# Side-chain requirements of a minibinder against a mitochondrial translocase subunit

The target was a mitochondrial import inner membrane translocase subunit from jawed vertebrates (Gnathostomata). Its binding site extended along helices in which methionines, leucines and other nonpolar residues were interspersed with charged side chains.

Target sequence: MDPLRAQQLAAELEVEMMADMYNRMTQCCHRKCVPPHYKEAELSKGESVCLDRCVSKYLDIHERMGKKLTELSMQDEELMKRVQQSSGPA

Starting minibinder, 87 residues: SKEEIKELKKELKELKKEAKKLAKEKGVDIEEILEEIDEAIEDYEEELNKDKLEPDDEEIREFFRAWGLKQEILVFKRIIKELKKIN

Predicted complex (target, then binder):
């Protein structure tokens, strides 16, 4: 697999992860904070505070774990070079 | 989900076996590389567990644990492809 193809696959995975995260955050926070009954047109003060806290929690964790996933991805490139360079005697 | 994580771990185990077998056949020593991957994954999981997440936040942990496994699987798939290029 050439390096450009490998980078495209990594970028596609990151996009899929971001979409999946937003879908899960939306579903989870809505389920936790908004009752599943007849609703008024506007959120209550309590529902808005709950949603803000829930969303903030997901985004904070996502930022930290996103950095770690980026570190893993960057390490991947270095590891591939070492595999290629160590193709001599084992 | 926990079932997704179980299937990802199973796939990862098979890929690790294949990478080790292929490295031996090609005469390539990948043990240091394997240790570095394990250390990076341990660091990833330690970071995931740093926050005092309440029990109802399990969905958040499962999501990031699955993505960590998916990244690790991708790394081993790439290692296998590079090893196959060696004559």
């Amino acid at each position: 697999m050439d390096p450009l193809r490998a980078q495209q696959l990594a970028a596609e995975l990151e996009v899929e992860m971001m979409a999946d995260m937003y879908n899960r955050m939306t579903q989870c926070c809505h389920r936790k904070c908004v009752p599943p009954h007849y609703k008024e047109a506007e959120l209550s003060k309590g529902e808005s505070v709950c949603l803000d806290r829930c969303v903030s929690k997901y985004l904070d964790i996502h930022e930290r774990m996103g950095k770690k996933l980026t570190e893993l991805s960057m390490q991947d490139e270095e590891l591939m070079k070492r595999v290629q360079q160590s193709s001599g005697p084992a | 989900s926990k079932e997704e994580i179980k299937e990802l771990k199973k796939e990862l185990k098979e890929l690790k076996k294949e990478a080790k077998k292929l490295a031996k056949e090609k005469g390539v020593d990948i043990e240091e590389i394997l240790e570095e991957i394990d250390e990076a994954i341990e660091d990833y999981e330690e970071e995931l567990n740093k926050d005092k997440l309440e029990p109802d936040d399990e969905e958040i942990r499962e999501f990031f644990r699955a993505w960590g496994l998916k990244q690790e699987i991708l790394v081993f798939k790439r290692i296998i492809k590079e090893l196959k290029k060696i004559n």

The starting binder engaged the site mainly through its second and third helices. At each step, substitutions were made in the best design so far, termed the parent sequence. All structures were predicted, and all outcomes were computed from the modelled interfaces rather than measured.

## 1. A40L

A40, in binder helix 2, only grazed target L72 and Q75. Substitution with leucine gave a better predicted binder, which became the parent sequence. L40 rested against both residues, suggesting that its longer nonpolar side chain filled space that alanine had left open.

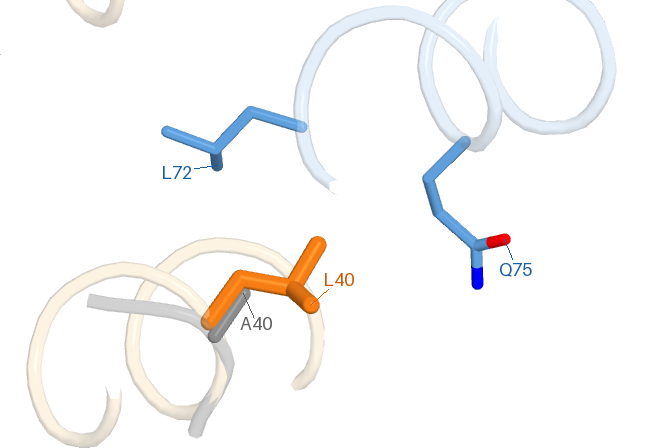
A40L beside target L72 and Q75, with the old side chain gray, the new one orange and target residues blue. These views use one predicted model apiece and draw its polar contacts as dashes; the text goes by what most predictions agree on, which may be fewer bonds.

## 2. W67V/K70S/E82K

In binder helix 3, W67 contacted target M17, M18, H62 and L69; K70 met target L13, M17 and E16; and E82 touched target M80 and hydrogen-bonded to Q84. The variant was a far poorer predicted binder. V67 retained only L69, K82 only M80, and S70 had no stable partner. Loss of the broad tryptophan ring and the salt bridge to E16 may both have contributed.

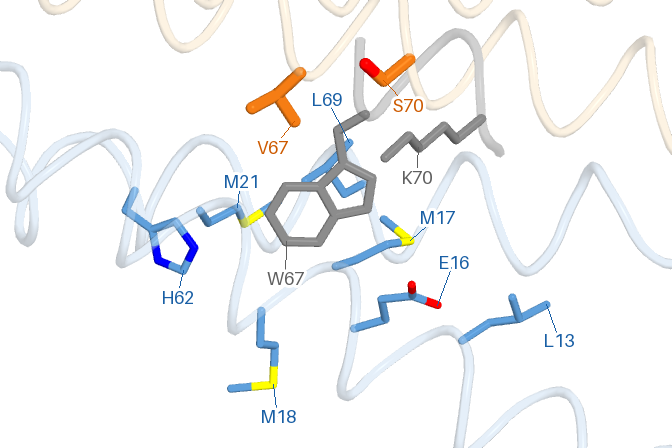
W67V and K70S near target L13, E16, M17, M18, H62 and L69.

## 3. Y44N/F64Q/I86L

Binder Y44 lay against target M65, K68 and L69, binder F64 against I61, H62 and M65, and binder I86 against S87. Replacing all three produced a far poorer predicted binder that could not be placed reliably on the target. Exchanging aromatic rings for polar amides plausibly disrupted the hydrophobic centre of the interface, although no substitution was tested alone.

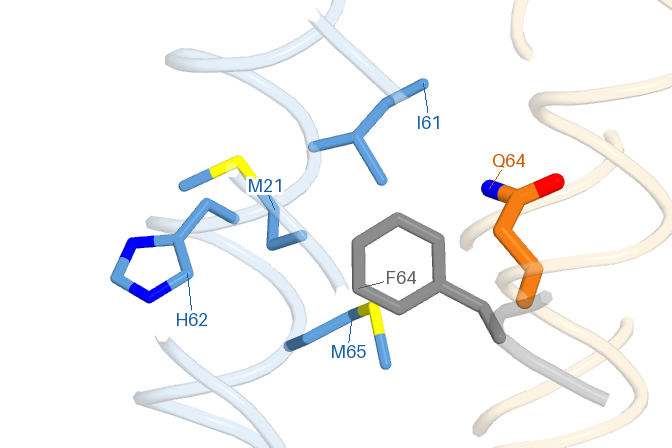
F64Q amid target M21, I61, H62 and M65.

## 4. V75I

V75, in binder helix 3, made marginal contact with target D76 and M80. The isoleucine variant was a poorer predicted binder. I75 reached target L72 and D76, but binder K70 lost target L13 and M17, and binder R78 lost its salt bridge to E77. The extra bulk may have disturbed the seating of the helix.

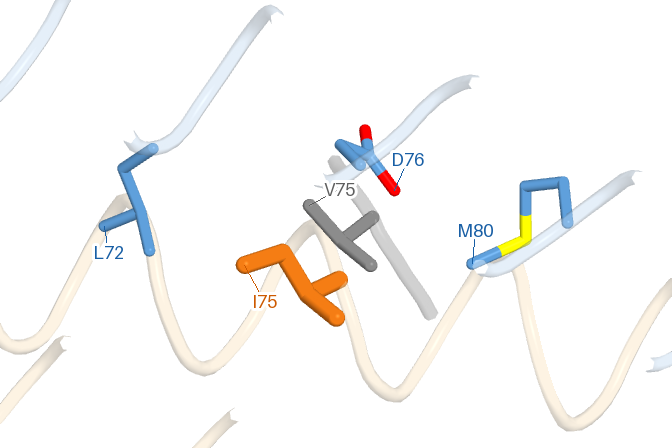
V75I beside target L72, D76 and M80.

## 5. E47W/D56Y/W67V

Binder E47 formed a salt bridge with target R64 and touched M65 and K68; binder D56 brushed K32; and binder W67 spanned M17, M18, H62 and L69. A far poorer predicted binder resulted. W47 kept M65 and K68, Y56 met target C28, and V67 again held only L69. The recurrence of W67V in a large decline implicated the missing ring without isolating it.

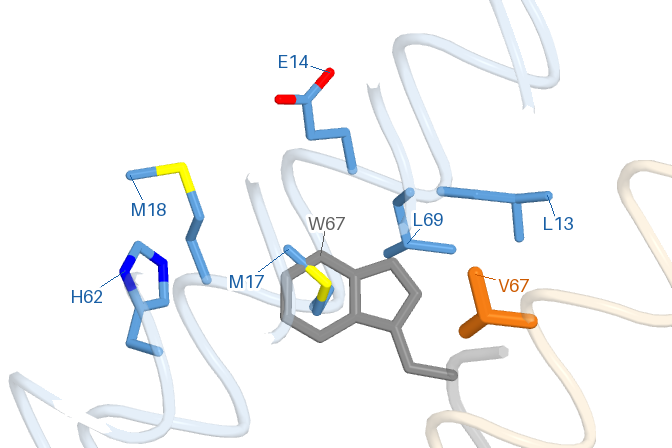
W67V among target L13, E14, M17, M18, H62 and L69.

## 6. I33W/I41Y/K85E

In binder helix 2, I33 contacted target L79, R82 and V83, while I41 scarcely reached L72; K85, in helix 3, skimmed target M1 and P3. This combination was a better predicted binder and was carried forward. W33 met target V83 and S86, E85 remained peripheral, and Y41 lay against target L72 and D76, hydrogen-bonding to the latter. Tyrosine's ring and hydroxyl may suit this mixed surface, but its individual contribution was unresolved.

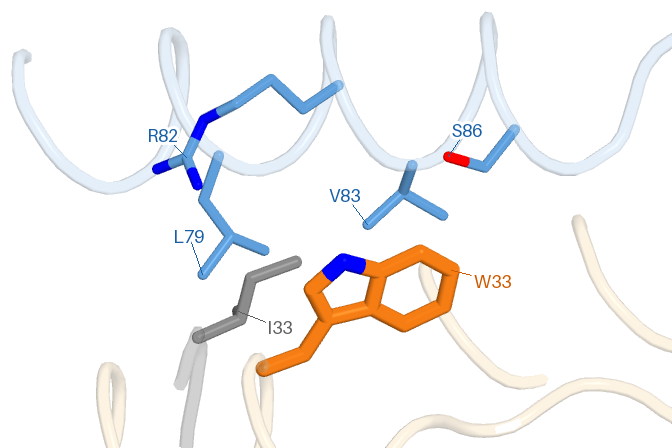
I33W near target L79, R82, V83 and S86.

## 7. E4R

E4, in binder helix 1, lay just within reach of target R24. With arginine here, the design was a poorer predicted binder. R4 placed a positive charge near R24, and binder K70 lost target L13 and M17. Repulsion was a possible cause in this particular model.

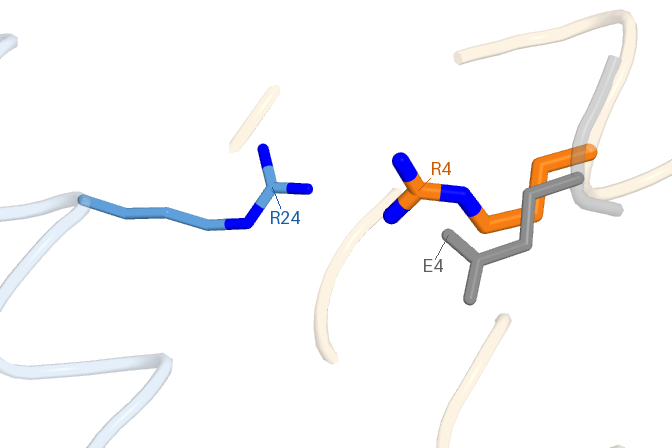
E4R beside target R24.

## 8. E47Q

Binder E47 engaged target R64 through a salt bridge and a backbone hydrogen bond, and also touched M65 and K68. The glutamine variant was a comparable predicted binder, so the parent sequence stood. Q47 kept only K68, while binder D51 and L53 gained target M65 and I61, respectively. The salt bridge appeared dispensable, perhaps because these loop contacts compensated.

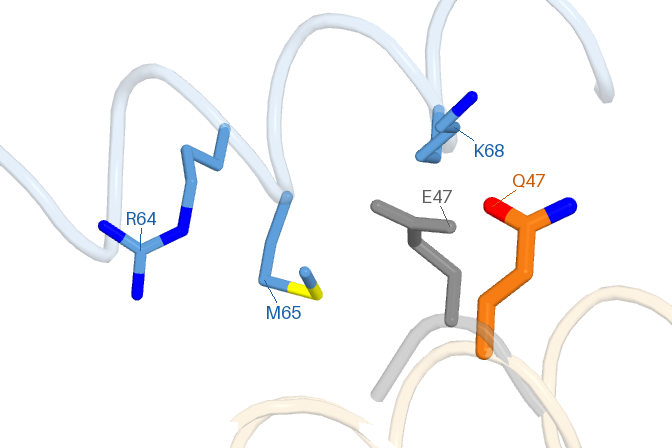
E47Q near target R64, M65 and K68.

## 9. L74Y

L74, in binder helix 3, rested on target L13. Tyrosine made the design a poorer predicted binder. Y74 found no consistent contact, and binder R78 lost target A6. The larger, more polar ring probably could not reproduce the fit between the leucines.

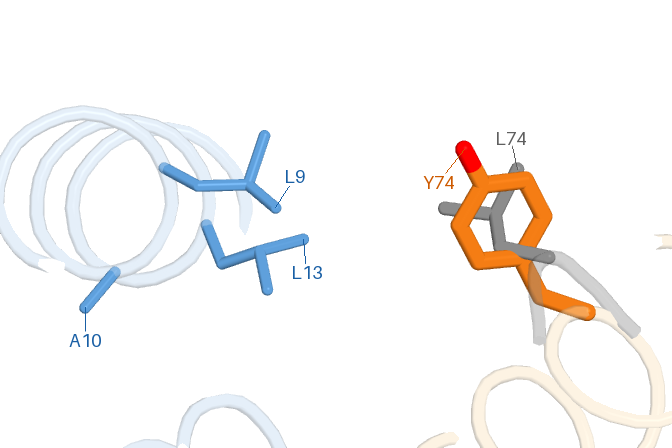
L74Y near target L9, A10 and L13.

## 10. E47V/K70E/R78L

Binder E47 paired with target R64, binder K70 lay along L13 and M17, and binder R78 touched A6 and M80 while pairing with E77. The variant was neither a better nor a poorer predicted binder and was not retained. V47 kept target M65 and K68, E70 kept L13, and L78 contacted target M1, A6 and M80. New contacts, including a salt bridge from binder E4 to target R24, may have offset the lost ion pairs.

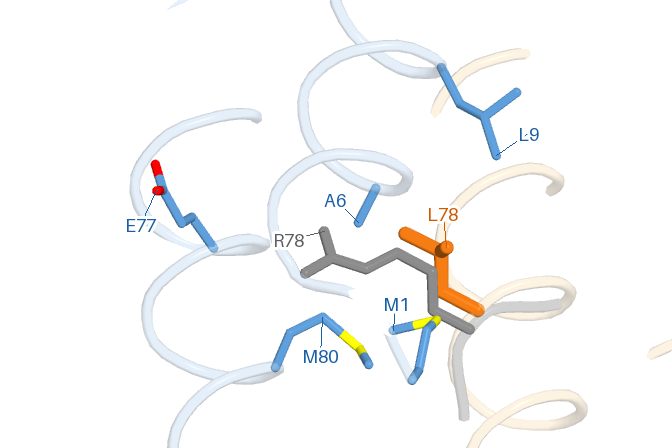
R78L among target M1, A6, L9, E77 and M80.

## 11. E47W

Binder E47 still contacted target M65 and K68 and formed its salt bridge with R64. Tryptophan alone yielded a better predicted binder, the new parent sequence. W47 covered all three residues without the ion pair, and binder D51 and L53 both gained M65. Greater nonpolar burial was a likely explanation, and the result argued against E47W alone having caused the decline in step 5.

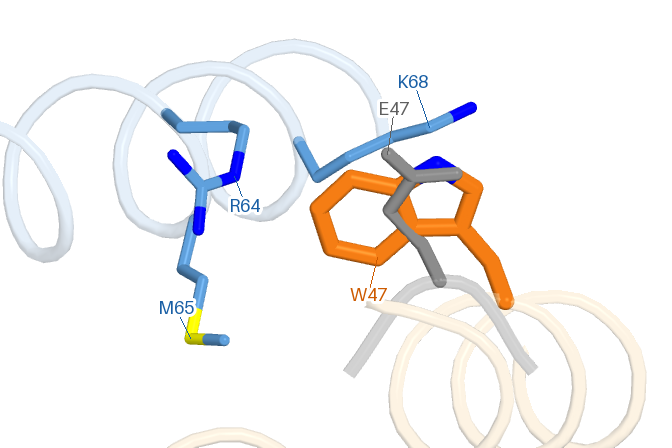
E47W beside target R64, M65 and K68.

## 12. W33I/F64E/R78K

Binder W33 touched target V83; binder F64 met H62, M65 and L69; and binder R78 met A6, E77 and M80. The substitutions gave a similar predicted binder and were not kept. I33 contacted target L79, R82 and V83, and K78 target M1, A6 and M80. E64 retained M65 and hydrogen-bonded to H62, which may have compensated for the missing ring.

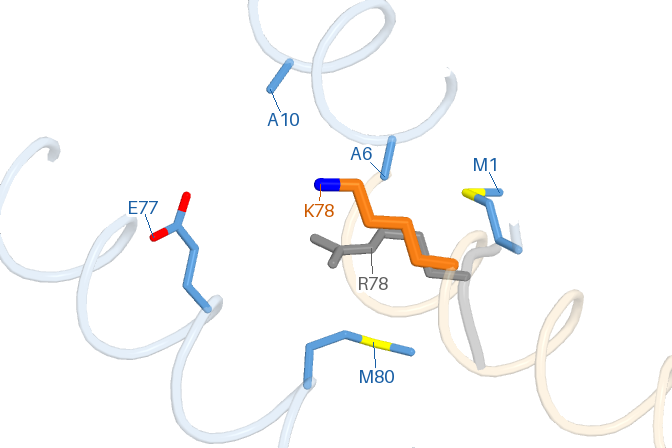
R78K among target M1, A6, A10, E77 and M80.

## 13. E4R

In the parent sequence carrying W47, binder E4 again made only glancing contact with target R24. Here the arginine variant was a far poorer predicted binder. R4 had no persistent partner, and binder K70 lost its salt bridge to target E16. Local contacts did not explain so large a decline.

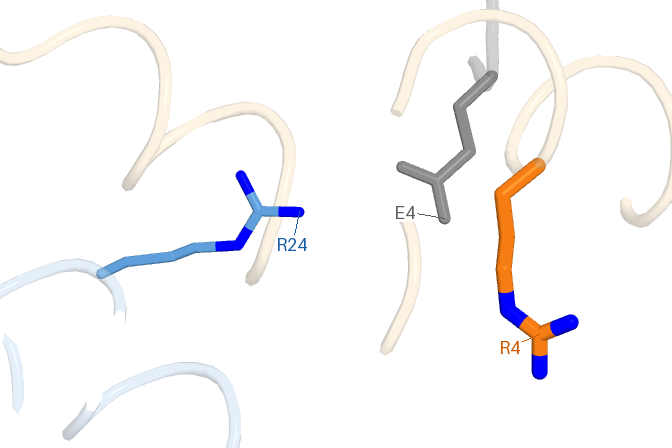
E4R with target R24.

## 14. E4R/W47E/D51I/R78E

Binder E4 bordered target R24; binder W47 covered R64, M65 and K68; and binder D51 and R78 formed salt bridges with target R64 and E77, respectively. Together, the substitutions made a better predicted binder, and all were carried forward. E47 recovered its bridge to R64, and the loop residue I51 settled against target I61, R64 and M65. E78 paired with target R5 and touched L9 and M80, whereas R4 made no lasting contact. The new nonpolar contacts and rearranged ion pairs may have outweighed any cost of E4R.

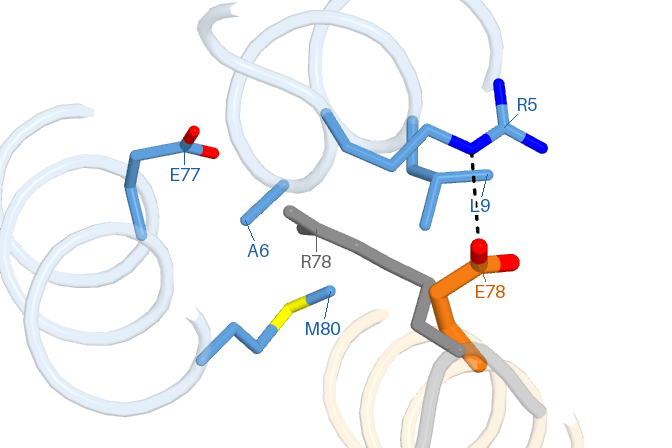
R78E among target R5, A6, L9, E77 and M80.

## 15. F63Y

F63, in binder helix 3, sat among target M17, D20, M21 and R24. Adding a hydroxyl gave a far poorer predicted binder. Y63 kept these neighbours and hydrogen-bonded to the backbone of M17 and M21, but distant contacts with target R64, R82 and V83 were lost. Accommodating the polar group may have strained a closely fitted site.

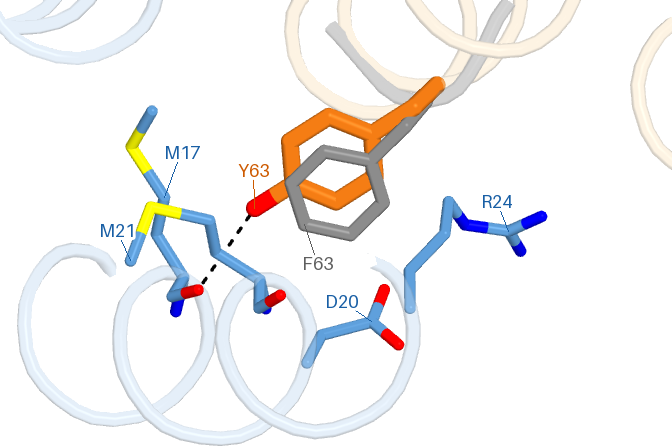
F63Y amid target M17, D20, M21 and R24.

## 16. W33L

Binder W33 now extended across target L79, R82, V83 and S86. The leucine variant proved a roughly equivalent predicted binder and was not adopted. L33 held only L79, and binder I30 lost V83, suggesting that broad coverage of this end of the site was unnecessary.

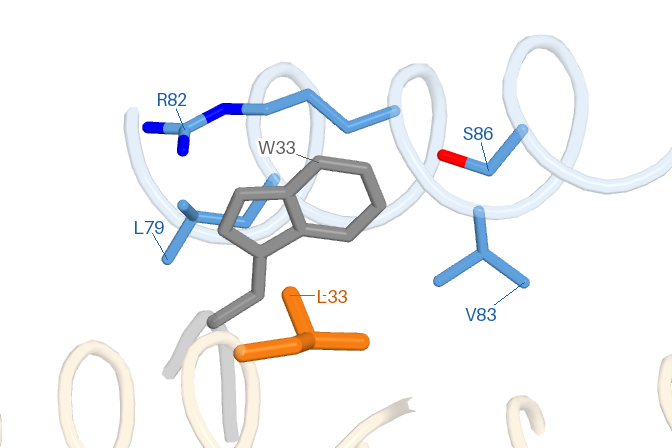
W33L near target L79, R82, V83 and S86.

## 17. W33Y

The same binder tryptophan, lying over target L79, R82, V83 and S86, was next replaced by tyrosine. Predicted binding was essentially unchanged, and the parent sequence remained. Y33 kept all but S86, which binder V28 picked up, consistent with a tolerant position.

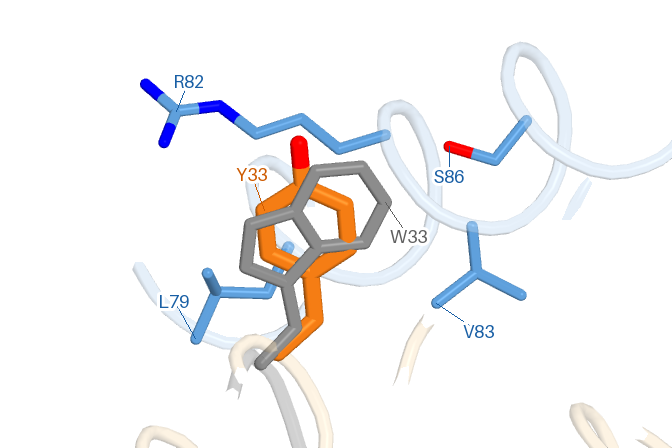
W33Y near target L79, R82, V83 and S86.

## 18. Y41E/E47Y/I86F

Binder Y41 contacted target L72 and hydrogen-bonded to D76, binder E47 paired with R64, and binder I86 touched S87. The result was a far poorer predicted binder that sat differently on the target. E41 had no stable contact, Y47 lay over target R64, M65 and K68, and F86 met target V83. A carboxylate near D76 may have been repelled, although the other substitutions could also have contributed.

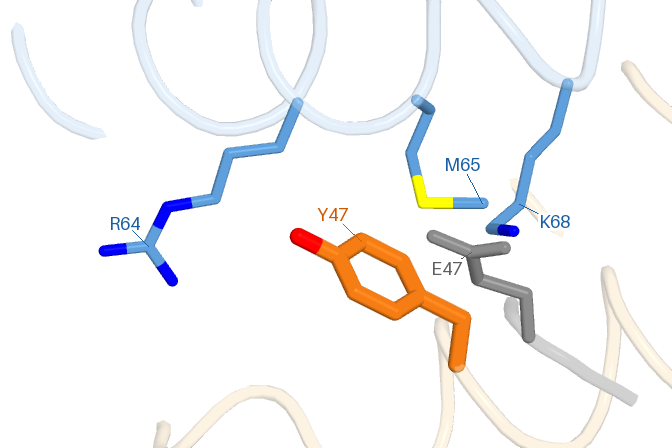
E47Y beside target R64, M65 and K68.

## 19. W33I/L40F/E59K

Binder W33 covered target L79, R82, V83 and S86; binder L40 met L72 and Q75; and binder E59 touched C28 and paired with R31. This variant was a comparable predicted binder and was not retained. I33 lost only S86, F40 contacted Q75 and L79, and K59 disengaged. Gains elsewhere, such as binder L74 against target L9, may have balanced the lost salt bridge.

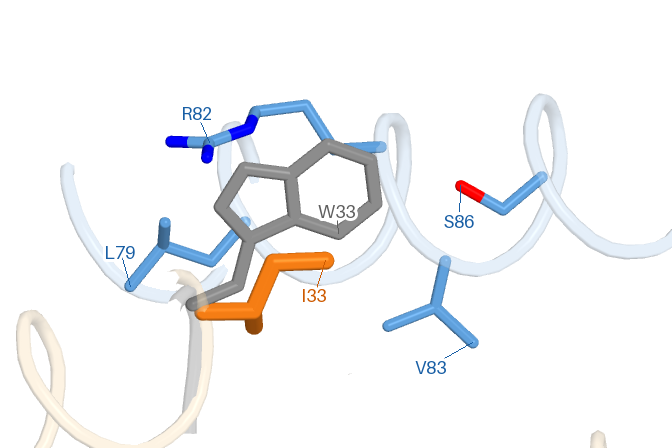
W33I near target L79, R82, V83 and S86.

## What the predictions favored

The best design arose in step 14 and carried E4R/I33W/A40L/I41Y/D51I/R78E/K85E. It was a far better predicted binder than the starting design, with a confidently modelled interface.

Final sequence: SKERIKELKKELKELKKEAKKLAKEKGVDIEEWLEEIDELYEDYEEELNKIKLEPDDEEIREFFRAWGLKQEILVFKEIIKELKEIN

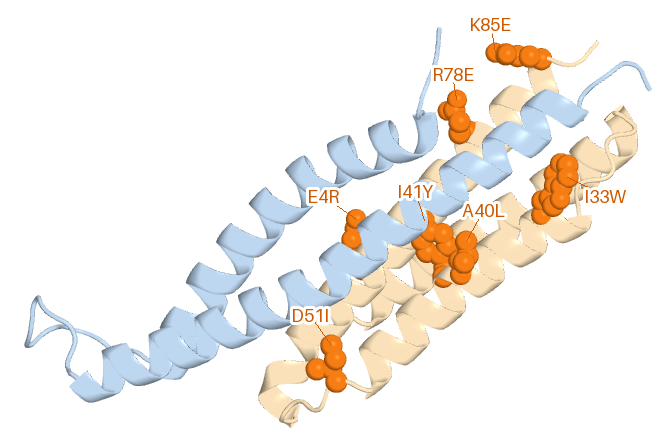
The final complex, with the target pale blue, the binder pale orange and side chains differing from the start as orange spheres.

The predictions favored an aromatic core on the binder: F63 and W67 against the target surface around M17, and Y44 and F64 around target M65. Of these, only F63 was tested alone, and glutamate was tolerated at position 64 in one combination. Flanking positions favored aliphatic side chains of particular sizes, with leucine preferred at 40 and 74 and valine at 75.

Combined substitutions also supported binder Y41 as a hydrogen-bond partner for target D76, a nonpolar I51 beside target I61 and M65, and an acidic E78 facing target R5. Binder position 33 accepted several large hydrophobic residues, while position 47 accommodated either glutamate paired with target R64 or tryptophan lying across it.

The predictions disfavored a hydroxyl on binder F63, tyrosine at 74, isoleucine at 75 and E4R on its own, as well as combinations that shrank W67, placed an acid at 41 or exchanged both Y44 and F64 for amides. Overall, they favored a close nonpolar fit along the target helices more consistently than the preservation of any single salt bridge.